# Reading a minibinder's interface with a bacterial nucleotidyl transferase domain

The starting design was an 85-residue helical minibinder, set against a helix and a neighbouring loop of a bacterial polymerase nucleotidyl transferase domain-containing protein. All structures and binding effects here were computed, not measured.

Target: MKTLTFQAAKKEILPILKRQGVAKAAFFGSFARGEAKKKSDIDLLIKFKSSKSLIDLVGLRFELEEKLGKKVDLLTYGAIHPRLKKYILKEQKIIYGKRS

Starting binder: SLLLRQKKQILADFIEVMKAAGTGDPSFDEFTRKQIFAAVDAGASADEILSLLSQAKEAVRKGLPPSVIKGIMDKFIRLIREALQ

The predicted pose of the binder on its target:
């Protein structure tokens, strides 16, 4: 199976993110560093435009996984562990929305 | 009442499954409560939802593949959304 590229993944999920009310999204982890392998999970960082439920969050994760054919580790900006925040934000590759 | 106890149990079970599956985030809890309570009040079968969540908890406890848990949770999500459509 072909390795999923950054640009291909971005193209595939951007419409889903917009439809599901995501205000900001970025890849992080091995995928953002260009170190992803065939079996690598996709680490995605998001912020919603408005308040959402865990049902919305898990539903989004499932839709993304179906689209990409890979496990997606979905993390919100507000849920980043404080000890990791500097590292994750430094390596992130924003695909949608602006920094601030 | 019985329905209120069922709604509270559904919420507790769902949060437990989400935490075990690595998707838990307390900042979502208020809207999650509202959505679950609204779906049950709108006629979603509390018994069926509790059964699905029991299956999901068991699958997590047994360490079954994520695809099995996802299949169960897809059914749960569908029941909630159909009741609220």
């Amino acid at each position: 199976m072909k390795t999923l590229t950054f640009q291909a993944a971005k193209k595939e999920i951007l419409p889903i993110l917009k439809r599901q009310g995501v205000a900001k999204a970025a890849f992080f982890g091995s995928f953002a560093r260009g170190e992803a392998k065939k079996k690598s999970d996709i680490d995605l960082l998001i912020k919603f435009k408005s308040s959402k439920s865990l049902i919305d969050l898990v539903g989004l994760r499932f839709e993304l996984e179906e689209k990409l054919g890979k496990k997606v580790d979905l993390l919100t900006y507000g849920a980043i562990h404080p000890r990791l925040k500097k590292y994750i934000l430094k390596e992130q590759k924003i695909i949608y929305g602006k920094r601030s | 009442s019985l329905l209120l106890r069922q709604k509270k149990q559904i919420l507790a079970d769902f949060i437990e499954v989400m935490k075990a599956a690595g998707t838990g985030d307390p900042s979502f809890d208020e809207f999650t409560r509202k959505q679950i309570f609204a779906a049950v009040d709108a006629g979603a079968s509390a018994d069926e939802i509790l059964s699905l969540l029991s299956q999901a908890k068991e699958a997590v406890r047994k360490g079954l593949p994520p695809s099995v848990i996802k299949g169960i949770m897809d059914k749960f999500i569908r029941l909630i959304r159909e009741a609220l459509q």

Binder helix 1 laid F14 and M18 on a hydrophobic patch formed by target L54, I55 and V58, while helix 4 covered target I55, V58 and F62. From helix 2, F28 reached among target F48, K52, S53, L54, L57 and T76. Hydrogen bonds joined binder D25 to target T76, binder T32 to the target's L54 backbone, and binder Q35 to target S53.

Every substitution below was in the binder, and each mutant was built on, and compared with, the best design so far.

## Helix 2 and the target loop around S53

F31Y+Q35F rendered the binder far less potent in predicted binding. On helix 2, F31 had lain along target S51, K52 and S53, while Q35 had bonded to S53 and touched I55. The mutant had no reliable pose. Phenylalanine cannot replace glutamine's hydrogen bond, though neither substitution was tested alone.

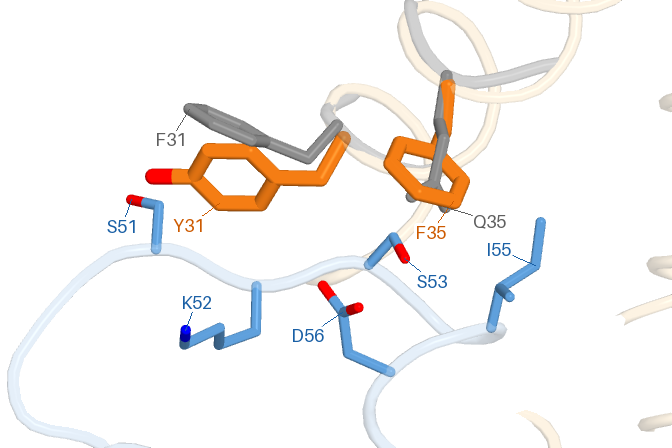
F31Y+Q35F laid onto the earlier pose, with old side chains gray, new ones orange, and target S51, K52, S53, I55 and D56 blue. Each close-up shows one of several predicted models, with close polar atoms joined by dashes; the text counts only contacts that most of the models share.

Following F28H+Q35M, the target was predicted to be bound far worse than by the starting design. The pair put a smaller, polar ring at a largely hydrophobic site and removed the amide that bonded to target S53. Either might explain why no convincing complex emerged.

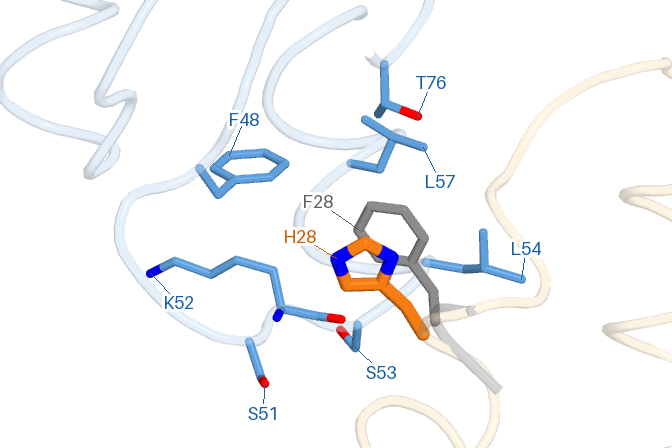
F28H overlaid on the earlier pose, near target F48, L54 and L57.

In silico, F28L+T32K lowered affinity sharply and left the pose uncertain. Leucine offers less surface than phenylalanine, and a long, charged lysine probably could not reproduce threonine's close hydrogen bond to the target's L54 backbone.

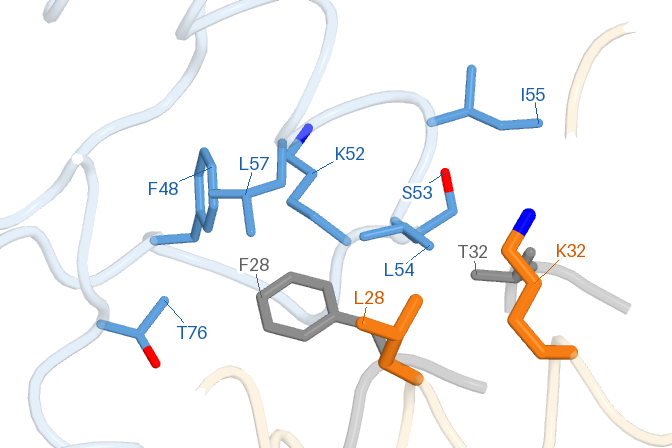
F28L+T32K beside target F48, S53, L54 and I55.

A lone helix 2 substitution, Q35M, greatly weakened predicted binding. No dependable pose remained. Methionine is about as long as glutamine but lacks its amide, which suggests that the hydrogen bond to target S53 mattered more than simply covering target I55.

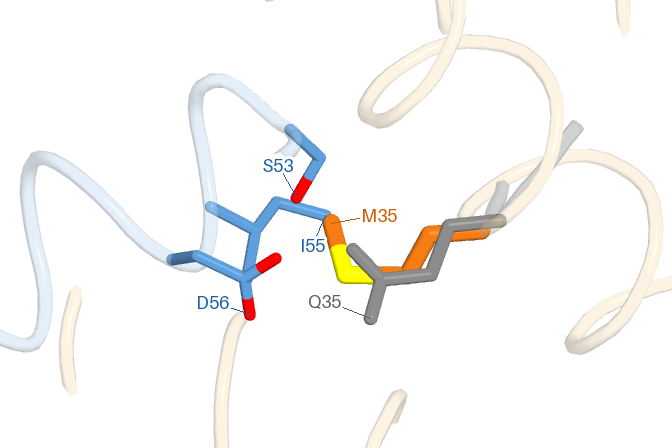
Q35M on the earlier pose, beside target S53, I55 and D56.

F14Y+F28R made the modelled binder far less potent. F14, on helix 1, had rested against target L54 and I55, so both substitutions brought polar groups to greasy surfaces. Burying a hydroxyl or a charge is costly, a plausible reason the mutant could not be placed reliably.

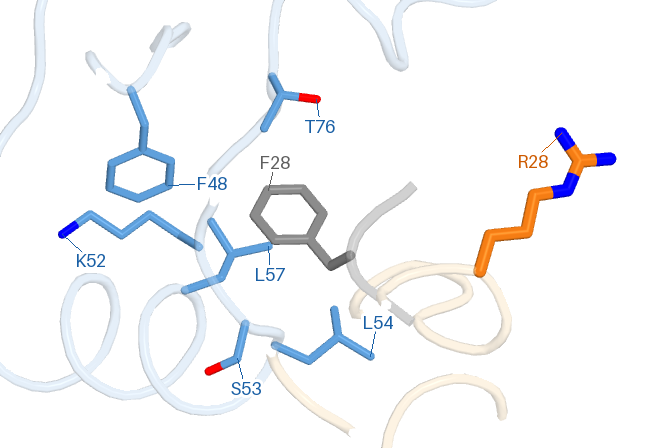
F28R superimposed on the earlier pose, near target F48, K52 and L54.

Following F28P+I36E, computed binding was far worse, with no trustworthy pose. Proline removed the ring that had reached target F48, and glutamate added a charge where I36 had only grazed target I55. Their separate costs were unresolved.

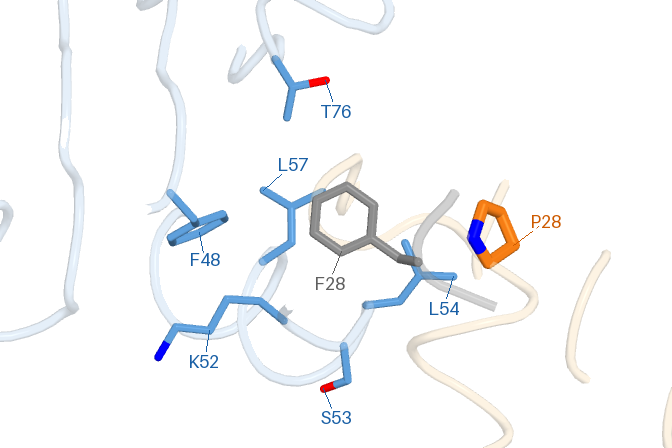
F28P on the earlier pose, among target F48, L54 and T76.

In silico, F28T alone lowered affinity. Its pose was unclear, but a short, polar side chain presumably could not fill the space between target F48, L54 and L57.

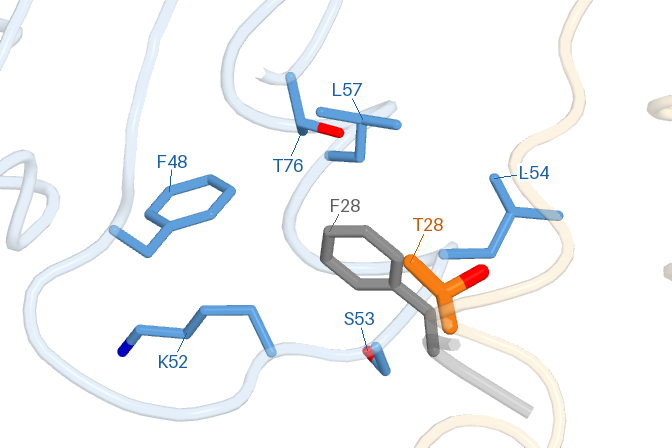
F28T with target F48, L54, L57 and T76.

Another single change on helix 2, F31P, strengthened predicted binding. Proline kept contact with target K52 and S53 and gave up S51. Its compact, rigid ring may have suited the approach to this loop, but the contacts alone did not explain the gain. This mutant became the best design so far.

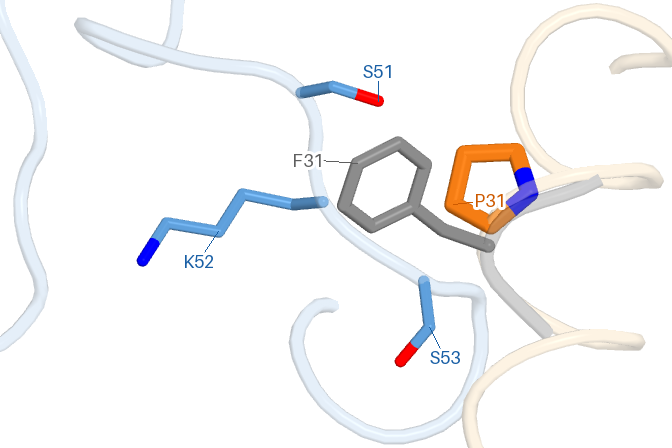
F31P against target S51, K52 and S53.

## Along the target helix from L54 to E66

F14Y+I80F rendered the P31 design far less potent in the predictions. Binder F14 and, from helix 4, I80 had both met target I55. Enlarging them may have crowded that spot or buried the new hydroxyl, although there was no credible pose to check. Both mutants containing F14Y fared badly, but neither isolated it.

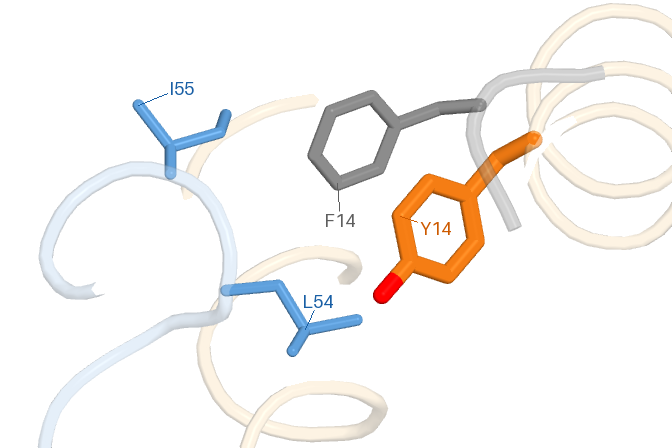
F14Y laid onto the earlier pose, beside target L54 and I55.

Following A21M+G24Y, the target was predicted to be bound far better than by the best design so far. On helix 1, A21 had only brushed target R61, whereas M21 made a backbone hydrogen bond with it and leaned on target F62. In the adjoining loop, G24 had lacked a lasting contact, and Y24 now covered target L54. Binder T23 regained target L57, while binder F28 and I36 lost their packing on L57 and I55, respectively. Burying more hydrophobic surface probably helped, and both substitutions were carried forward.

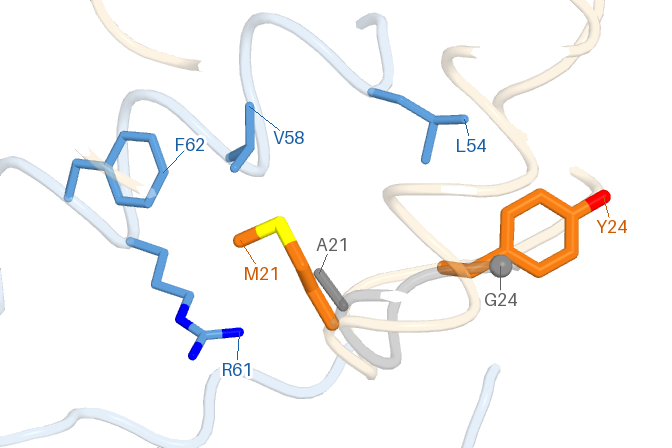
A21M+G24Y with target L54, V58, R61 and F62.

In silico, D74K left affinity about the same and was not kept. On helix 4, D74 had by now only skimmed target F62. Lysine lay against that ring and formed a salt bridge with target E66, while binder K70 paired with target E65 and binder M18 lost target L54. Exposed salt bridges often barely repay the cost of shedding water, which may have applied here.

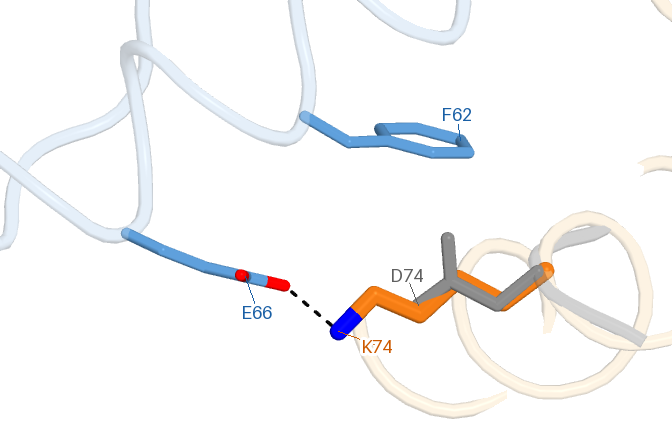
D74K near target F62 and E66.

## The site beside F48 and the surrounding surface

A pair spanning helices 2 and 4, F28Y+D74E, left predicted binding essentially unchanged. Y28 retained phenylalanine's partners, E74 settled against target F62, and binder P31 lost target K52. The site apparently accommodated another large aromatic ring, but neither substitution was retained.

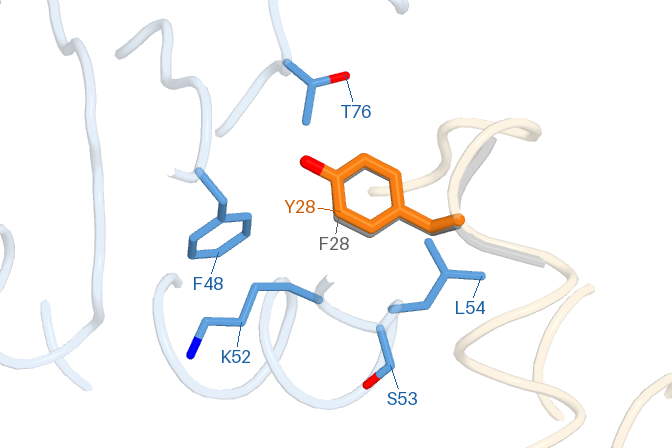
F28Y among target F48, K52, S53, L54 and T76.

M18Q+F28L rendered the binder far less potent in the model. M18 had covered target L54 and V58, whereas polar Q18 hardly reached L54. L28 held target S53 and L54 but lost F48, K52 and T76. Binder M21 also let go of target R61 and F62, and binder T23 of target L57. Thinning the hydrophobic packing on both helices seemed to loosen the stretch between them.

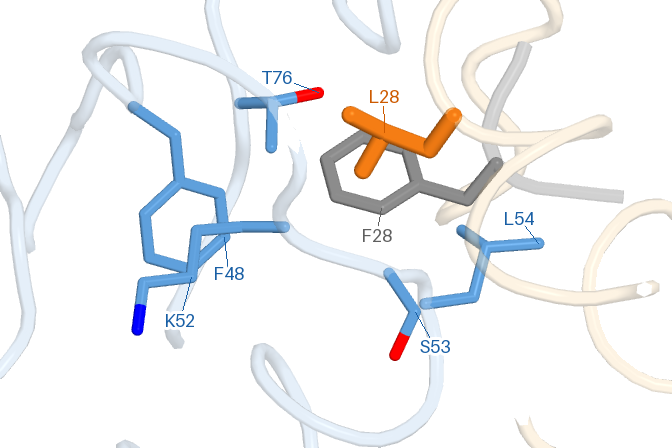
F28L beside target F48, S53, L54 and T76.

Following M18W, the target was predicted to be bound worse. Tryptophan kept target L54 but lost V58, and the pose shifted, perhaps to accommodate its bulk. Binder D74, R78 and R81 gained contacts with target R61, F62 and I55, respectively. These apparently did not compensate for binder F14 leaving I55 and binder M21 leaving R61 and F62.

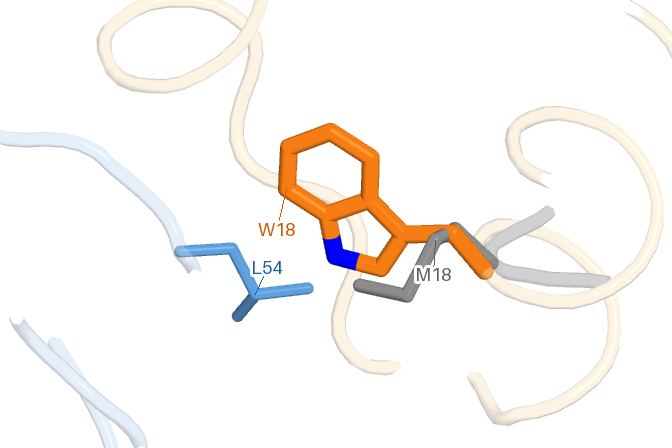
M18W beside target L54, with the old binder laid onto the new pose.

In silico, F28M+P66Y raised affinity. Flexible, hydrophobic M28 kept most of phenylalanine's partners, trading target T76 for L57. On helix 4, P66 had made no consistent contact, but Y66 hydrogen-bonded to target R61 and E65 and lay against both, as well as target K71. Binder K70 gained salt bridges with target E65 and E66, while binder M18 lost target L54. Tyrosine's ring and hydroxyl plausibly suited this charged edge, though credit could not be divided between the substitutions. Both were carried forward.

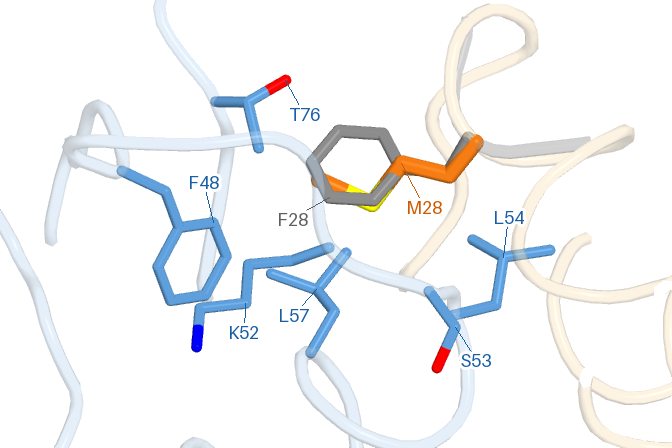
F28M among target F48, L54, L57 and T76.

A small trim on helix 2, T32S, left predicted binding about as it was and was not adopted. Serine preserved both the hydrogen bond to the target's L54 backbone and the packing there, suggesting that threonine's methyl group was dispensable.

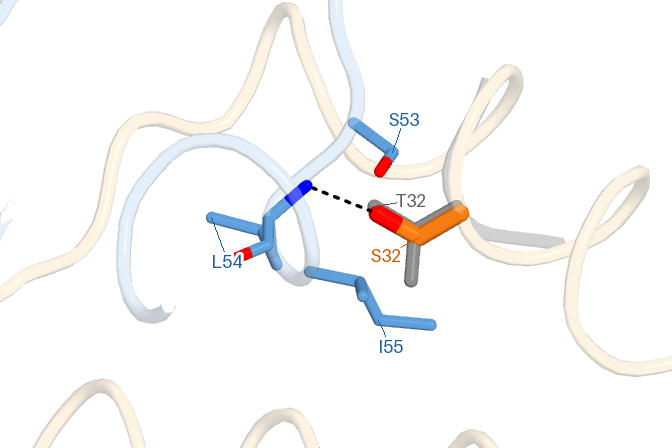
T32S beside target S53, L54 and I55.

## The whole interface

The best design overall carried A21M+G24Y+F28M+F31P+P66Y and was predicted to bind far better than the start, with a confidently modelled interface.

Final binder: SLLLRQKKQILADFIEVMKAMGTYDPSMDEPTRKQIFAAVDAGASADEILSLLSQAKEAVRKGLPYSVIKGIMDKFIRLIREALQ

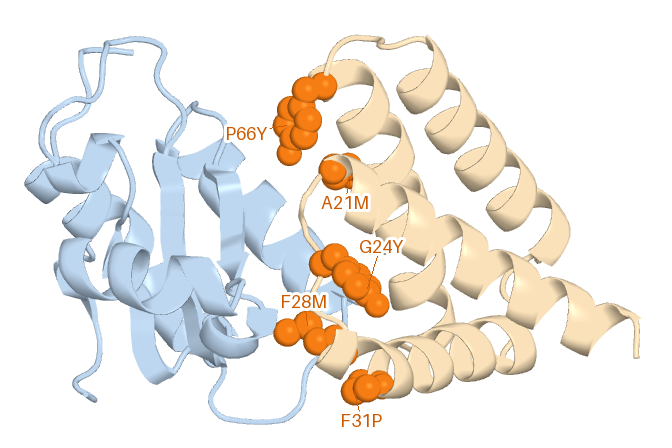
The final complex, with the target pale blue, the binder pale orange, and side chains differing from the start as orange spheres.

The predictions favored hydrophobic cover over target L54, I55, V58 and F62, supplied by binder F14, M18, M21 and Y24 together with M73, F76, I77 and I80. Beside target F48, they favored a large, mostly nonpolar side chain at binder position 28: phenylalanine or, as tested in pairs, tyrosine or methionine. Nearby, the preferred binder residues were proline at 31, a small hydroxyl-bearing residue at 32 and glutamine at 35. At the edges, binder D25 bonded to target T76, while Y66 and K70 engaged the target's charged R61, E65 and E66.

The predictions argued against a short or charged side chain at binder position 28, tryptophan at 18, and losing the amide at 35. Added polarity at 14, 18 or 36, lysine at 32 and extra bulk at 80 also looked unfavorable, though each was seen only alongside another substitution.